Q: The target is the bacterial ribosomal processing cysteine protease Prp: MLEIRILDKKDAICVRAEGHTGYAEEGKDIVCAGVSALLQTLLMWLAEEYGDRLEVEKRKGFLQVTFPAEEKSRFVFSVFLKGLREIERIYSKHLDIKEVKNDV
The starting binder is a nanobody, numbered sequentially along its chain: QVQLQESGGGLVQAGGSLRLSCAASGSLSSYFYMGWYRQAPGKEREFVAAILINGGTFYADSVKGRFTISRDNAKNTVYLQMNSLKPEDTAVYYCAVERPLRLFGLYWGQGTQVTVSS

Co-folded model of the target and the binder:
């Protein structure tokens, strides 16, 4: 199971991805490939747009990225989230996405 | 098969500079993420700097303004320019790369020792 947790704050969005999709062997896991394409593309856009305002922690089986929340970043993120939700809908045993709004 | 070879480590006095190199066996354009990590004795391996295939860069707060990551696609080499070195920068430095479509699939080099004396 790959778990994606999205914390939506007023000024920032934090996306945490942890675990493994576990659909198939490494190199043959189409669920991993799809999620990776979306997250890697999002990370490229965030890096170009926000530079040193982007916070990234990356290690084995873990990626956390925190970026400024504004009209532009929310719009772009919503496109990637739509793709991720469709993968989750079809492969629900391998991908779990939770969004959490933080009112504090 | 991914093969990474770091070089450029050594002993340097505080305030000095070193440039680390990471030679990859294949084209750098085949990697999404190219990064440097370091591990001091008794500590966990920590992120230092990374460059994405599109040229985007990231740095740990502890090295911002002192270290610069870059790459030379013609030489299939990633560089870490380390300036204003401090004793706390003493560690084994590891090169790491990640292929497209393989989330969290880092490949590691053997590491190069950097020692900063006061």
């Amino acid at each position: 199971m790959l778990e994606i947790r999205i914390l939506d704050k007023k000024d920032a969005i934090c996306v945490r991805a942890e675990g493994h999709t576990g659909y198939a062997e490494e190199g043959k896991d189409i669920v991993c490939a799809g999620v990776s394409a979306l997250l890697q593309t999002l990370l490229m856009w965030l890096a170009e747009e926000y530079g040193d305002r982007l916070e990234v922690e990356k290690r084995k089986g873990f990626l956390q990225v925190t970026f400024p929340a504004e009209e532009k970043s929310r719009f772009v993120f919503s496109v990637f989230l739509k793709g991720l939700r469709e993968i989750e809908r079809i492969y629900s045993k391998h991908l779990d996405i939770k969004e959490v709004k933080n009112d504090v | 098969q991914v093969q990474l070879q770091e070089s450029g480590g050594g002993l340097v006095q505080a305030g000095g500079s070193l440039r680390l190199s990471c030679a990859a066996s294949g084209s750098l354009s085949s990697y999404f993420y190219m990064g440097w990590y370091r591990q001091a004795p008794g500590k966990e391996r920590e992120f230092v700097a990374a460059i994405l295939i599109n040229g985007g860069t990231f740095y740990a707060d502890s090295v911002k303004g002192r270290f610069t990551i870059s790459r030379d696609n013609a030489k299939n080499t990633v560089y870490l320019q380390m300036n204003s070195l401090k004793p706390e920068d003493t560690a084994v430095y590891y090169c790491a790369v990640e292929r497209p479509l393989r989330l969290f699939g880092l490949y590691w080099g053997q590491g190069t020792q950097v020692t900063v004396s006061s």
Where do they meet?

A: The nanobody's CDR1 and CDR2 cover a helical patch around target Leu43 and Met44. Its CDR3 runs past target Ser36 and Gln40 to the strands bearing Ala17 and Leu63, and binder Glu98 pairs with target Lys58. Every structure and outcome here is computed, and none is measured.

Q: What does p.Tyr33Trp + p.Gly56Ala + p.Gly105Tyr do?

A: This mutant ranks higher and becomes the running best. In CDR1, the larger Trp33 adds target Val56 to the existing Lys58 contact. In CDR3, Tyr105 lies against target His20 and Glu26, where glycine made no lasting contact, while CDR2's Ala56 only grazes target Ala47. Added aromatic surface may help, though no substitution is isolated.

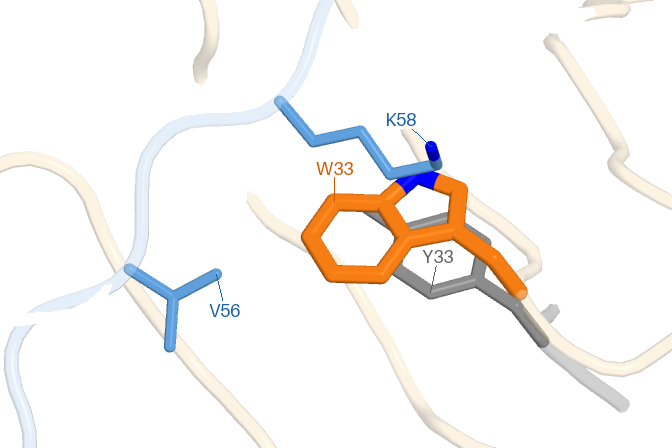
Binder p.Tyr33Trp beside target Val56 and Lys58, with the old side chain gray, the new orange and target residues blue. In every panel, a dashed line is a polar contact in that particular model; some don't hold up in repeat predictions, and the text doesn't count them.

Q: And p.Leu103Glu + p.Phe104Tyr in CDR3?

A: It is a predicted loss. Glu103 gains a salt bridge to target Lys58 but leaves Leu39, and Tyr104 loses target Phe62 and Leu63. Polar groups may fit this largely hydrophobic area poorly.

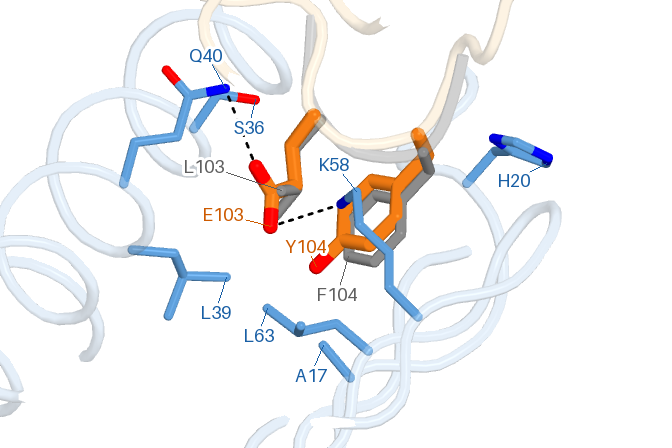
Binder p.Leu103Glu + p.Phe104Tyr near target Leu39, Lys58 and Leu63.

Q: What about p.Glu98Arg + p.Leu103Val?

A: The mutant ranks far lower, with no reliable placement on the target. Arginine would put a positive charge where glutamate paired with target Lys58, a plausible cause, though valine may contribute.

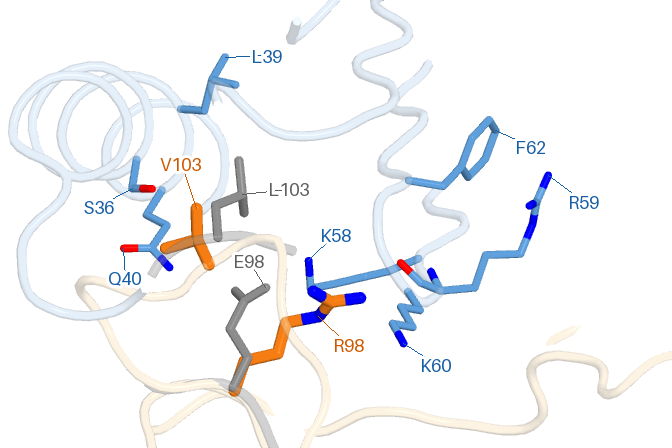
Binder p.Glu98Arg + p.Leu103Val laid onto the earlier pose, near target Ser36 and Lys58.

Q: And p.Leu103Ser alone?

A: The ranking is essentially unchanged, so leucine stays. Ser103 keeps the backbone hydrogen bond to target Ser36 but gives up packing against Leu39 and Gln40. Binder Phe104 picks up target Leu39, perhaps compensating.

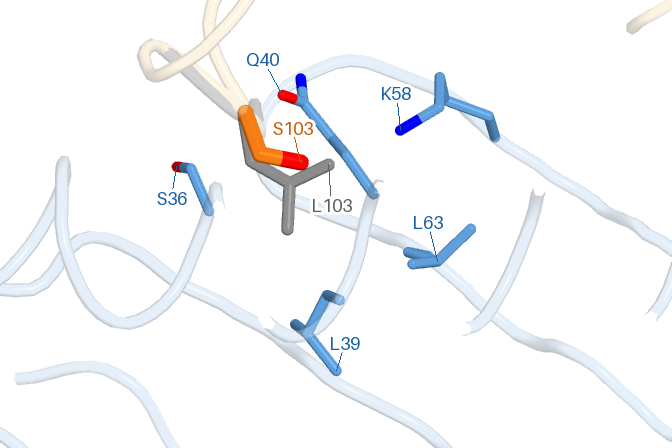
Binder p.Leu103Ser near target Ser36, Leu39 and Gln40.

Q: How does p.Leu52Phe + p.Ile53Pro + p.Glu98Phe fare?

A: It is a large predicted loss, and the complex cannot be modelled with confidence. Phe98 cannot form the salt bridge to target Lys58. Phe52 adds bulk where leucine met target Leu43, and proline may distort CDR2, so the cause is uncertain.

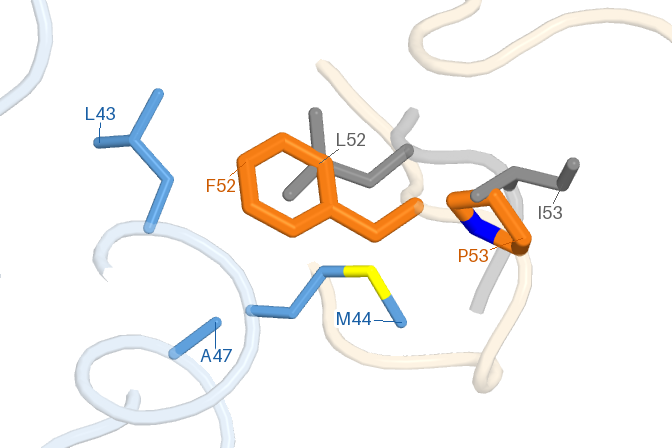
Binder p.Leu52Phe + p.Ile53Pro near target Leu43, Met44 and Ala47.

Q: What follows from p.Leu101Tyr + p.Tyr105Met?

A: The pair is predicted to impair binding. In CDR3, Tyr101 keeps leucine's contacts with target Ala33, Ala37 and Gln40, but Met105 loses target His20. Binder Arg99 also drops its backbone hydrogen bond to target Gln40. Either loss could matter.

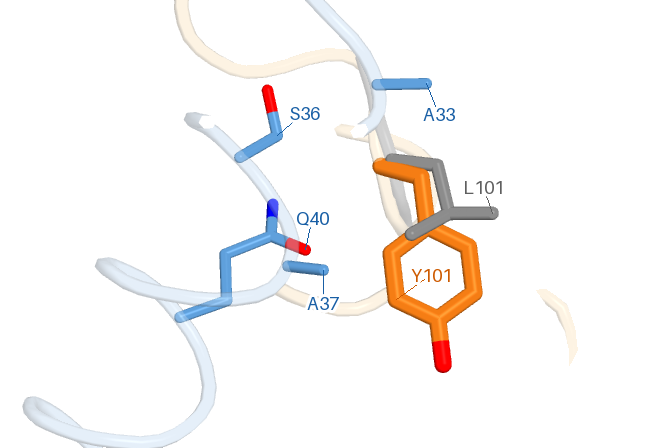
Binder p.Leu101Tyr near target Ala33, Ala37 and Gln40.

Q: What about p.Phe58Leu in CDR2?

A: It is predicted to improve binding and is carried forward. Leu58 retains target Ala47 and Val56 but loses Leu54. Binder Trp33 now reaches target Leu43, binder Ala56 settles against target Ala47, and framework Lys64 hydrogen-bonds to the backbone of target Asp52. The smaller side chain may let its neighbours sit closer.

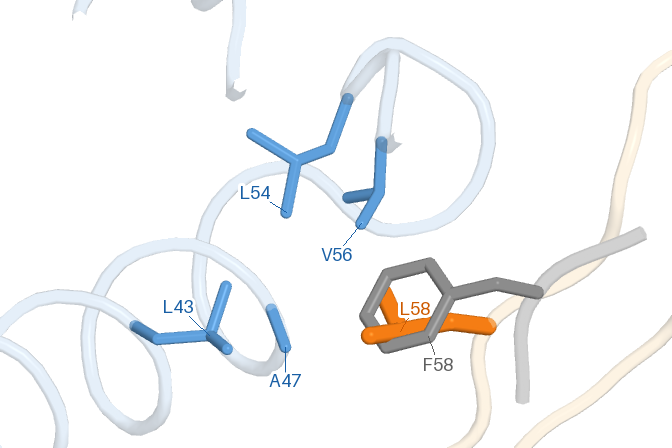
Binder p.Phe58Leu near target Ala47, Leu54 and Val56.

Q: And p.Trp33Tyr + p.Leu103Phe + p.Tyr105Lys?

A: This mutant ranks lower. Tyr33 loses target Leu43 and Val56, and Lys105 trades target His20 for a salt bridge to Glu26. Phe103 reaches target Leu63 while binder Phe104 loses it, suggesting competition for space.

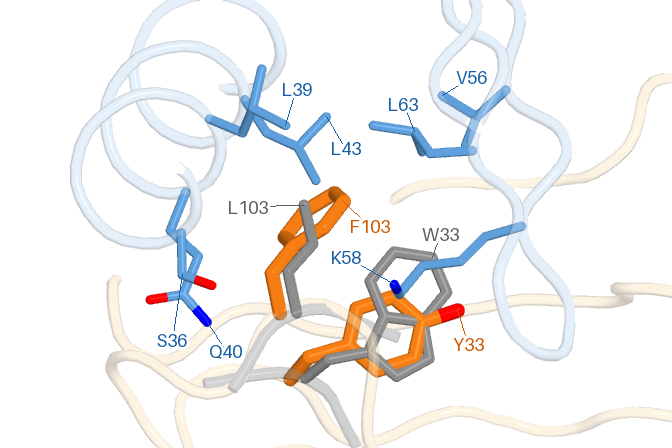
Binder p.Trp33Tyr + p.Leu103Phe near target Leu43, Val56 and Leu63.

Q: What does p.Ile53Val do?

A: It makes no appreciable predicted difference, and the running best stands. Either side chain at this CDR2 position only brushes target Met44, so one methyl group probably matters little.

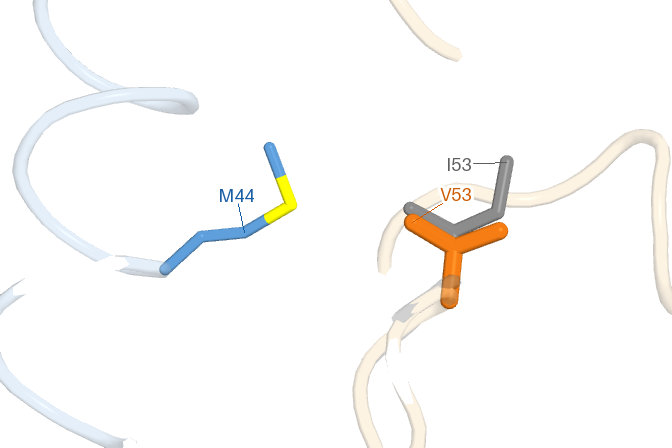
Binder p.Ile53Val beside target Met44.

Q: How about p.Ala56Asn + p.Glu98Tyr?

A: These are predicted to diminish binding sharply. Asn56 adds a contact with target Glu48. Tyr98 rests against target Lys58 but loses the salt bridge and the hydrogen bond to Gln40. Every mutant so far lacking binder Glu98 falls steeply, which implicates its charge, although each carries other changes.

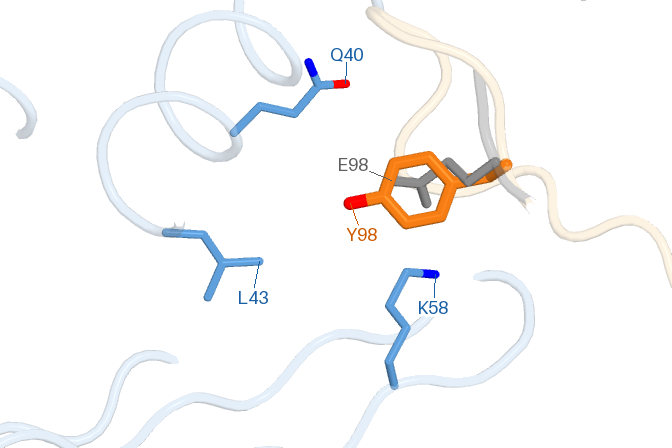
Binder p.Glu98Tyr near target Gln40, Leu43 and Lys58.

Q: And p.Ile53Val + p.Leu106Glu?

A: This is a predicted gain, and both substitutions enter the running best. Val53 still just skims target Met44. In CDR3, Leu106 lay against target Arg59, whereas Glu106 packs against Lys60 and hydrogen-bonds to the Gly61 backbone. Since p.Ile53Val alone is neutral, glutamate probably deserves the credit, its charge suiting this basic stretch.

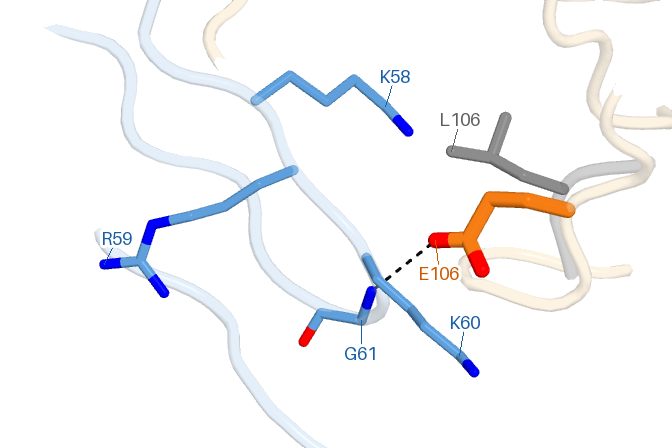
Binder p.Leu106Glu near target Arg59, Lys60 and Gly61.

Q: What about p.Val53Ala + p.Pro100Leu + p.Phe104Tyr?

A: The mutant ranks lower. Ala53 and Leu100, like their predecessors, hardly engage the target. Tyr104 gains hydrogen bonds to the backbones of target Ala17 and Leu63 but loses Leu2, and binder Glu106 shifts from target Lys60 and Gly61 to Lys58. The hydroxyl, or losing proline's rigidity, may rearrange CDR3.

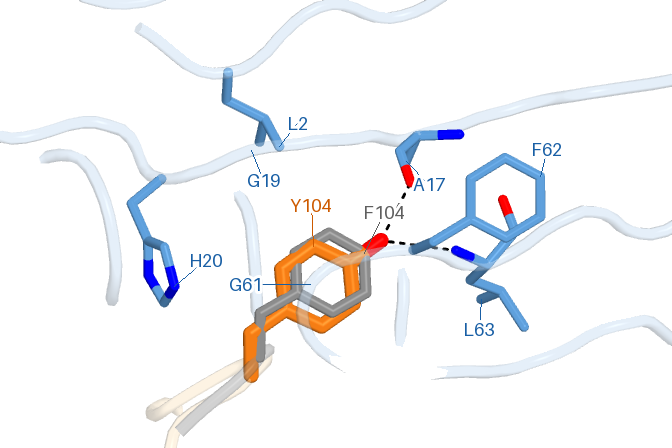
Binder p.Phe104Tyr near target Leu2, Ala17 and Leu63.

Q: How does p.Leu52Phe + p.Phe104Leu + p.Tyr105Phe compare?

A: It ranks far lower. Phe52 extends from target Met44 to Leu43 and Ala47, while binder Phe32 loses target Leu43. Leu104 falls short of target Leu2, and Phe105 keeps tyrosine's partners. These modest changes do not readily explain so large a drop.

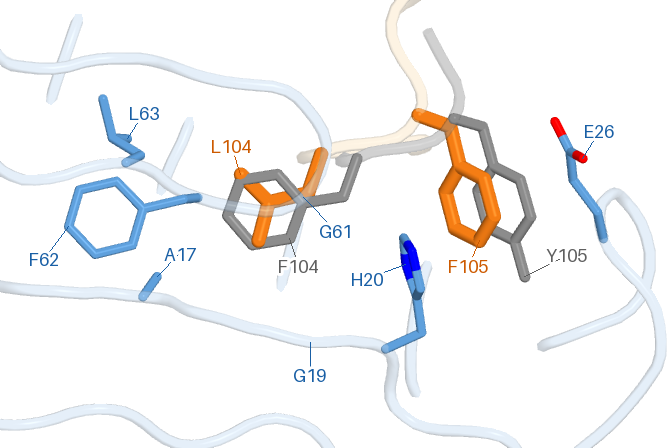
Binder p.Phe104Leu + p.Tyr105Phe near target Ala17, His20, Glu26 and Leu63.

Q: And p.Tyr105Gly + p.Glu106Leu?

A: Restoring these starting residues brings a large predicted loss. Gly105 abandons target His20, Glu26 and Cys32, and Leu106 exchanges target Lys60 and Gly61 for packing against Lys58. Binder Tyr107 also loses its hydrogen bond to target Glu26. This end of CDR3 appears to be an important anchor.

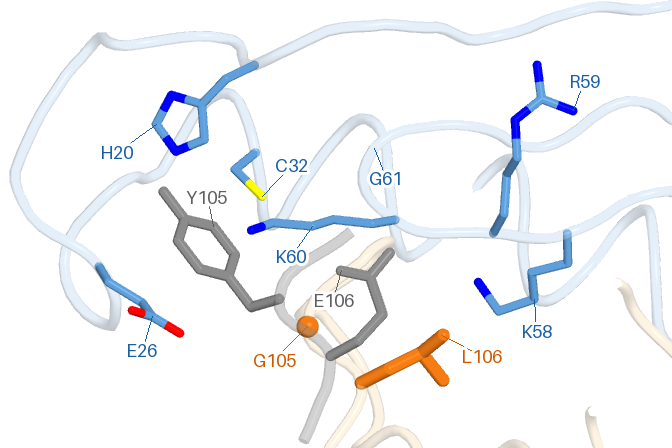
Binder p.Tyr105Gly + p.Glu106Leu near target His20, Glu26, Lys60 and Gly61.

Q: What does p.Phe32Tyr + p.Ala56Trp + p.Leu103His do?

A: It is predicted to diminish binding. In CDR1, Tyr32 gains a hydrogen bond to the backbone of target Gln40 but loses Leu43. Trp56 adds target Glu48, and His103 leaves target Leu39. Serine at 103 gives up that contact without penalty, so the cause may lie in histidine's bulk or the other substitutions.

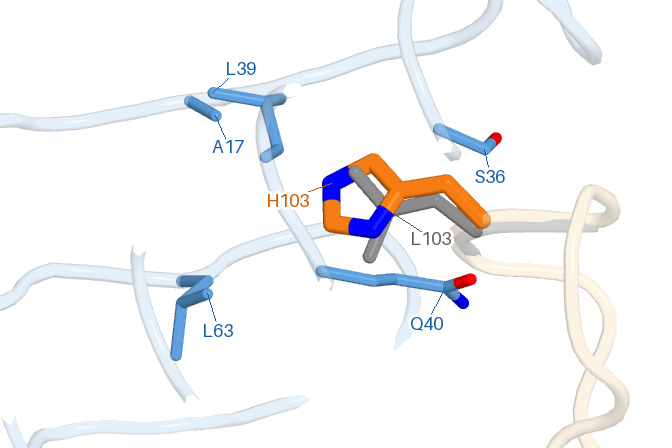
Binder p.Leu103His near target Ser36, Leu39 and Gln40.

Q: And p.Phe32Lys + p.Pro100Glu + p.Tyr105Asp?

A: They are predicted to impair binding severely. Lys32 loses target Leu43 and Met44, Glu100 finds no stable partner, and Asp105 brings a negative charge close to target Glu26. Binder Arg99 and Leu101 both lose their backbone hydrogen bonds to target Gln40. Repulsion and lost hydrophobic packing probably combine.

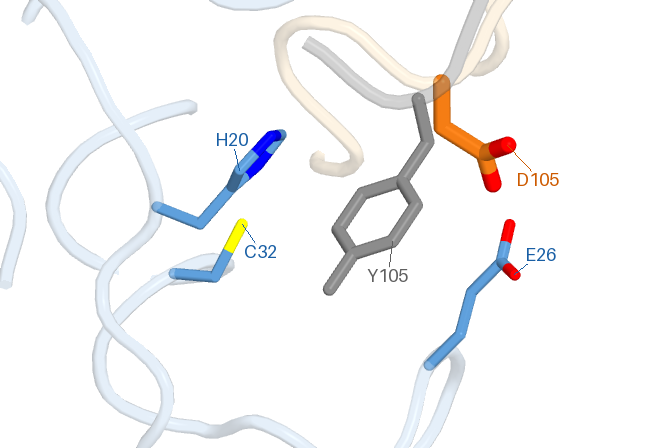
Binder p.Tyr105Asp near target His20, Glu26 and Cys32.

Q: Which design is best overall?

A: The one carrying p.Tyr33Trp + p.Ile53Val + p.Gly56Ala + p.Phe58Leu + p.Gly105Tyr + p.Leu106Glu. It ranks far higher than the start, and its interface is confidently predicted.
Its sequence is: QVQLQESGGGLVQAGGSLRLSCAASGSLSSYFWMGWYRQAPGKEREFVAAILVNGATLYADSVKGRFTISRDNAKNTVYLQMNSLKPEDTAVYYCAVERPLRLFYEYWGQGTQVTVSS

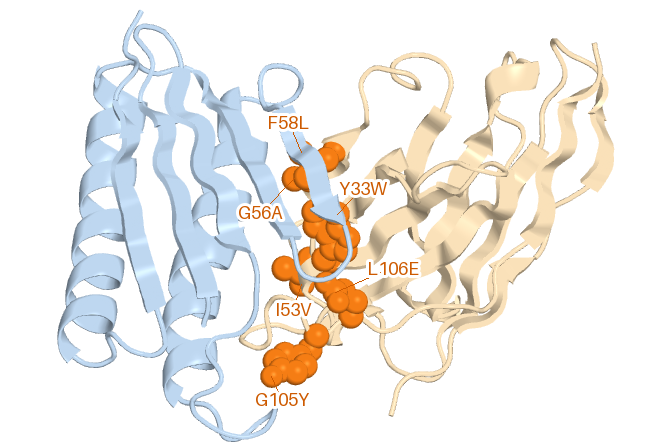
The whole final complex, with the target pale blue, the binder pale orange and side chains that differ from the start as orange spheres.

Q: What does this target want from a binder?

A: The predictions favor hydrophobic cover over target Leu43, Met44 and Val56, from binder Phe32, Trp33, Leu52 and Leu58, with leucine preferred to phenylalanine at 58. In CDR3, they favor Phe104 among target Leu2, Ala17, Phe62 and Leu63, and Tyr105 against target His20 and Glu26. Acidic residues suit the target's basic stretch, with binder Glu98 at target Lys58 and binder Glu106 near target Lys60. The CDR3 backbone supplies hydrogen bonds to target Ser36 and Gln40.

Binder position 53 tolerates valine, and 103 tolerates serine. The predictions disfavor replacing binder Glu98, Phe104 or Tyr105, enlarging Leu52, making Phe32 polar, or placing an acid at 105 beside target Glu26. Those cautions come from combined substitutions, so each one's share is uncertain.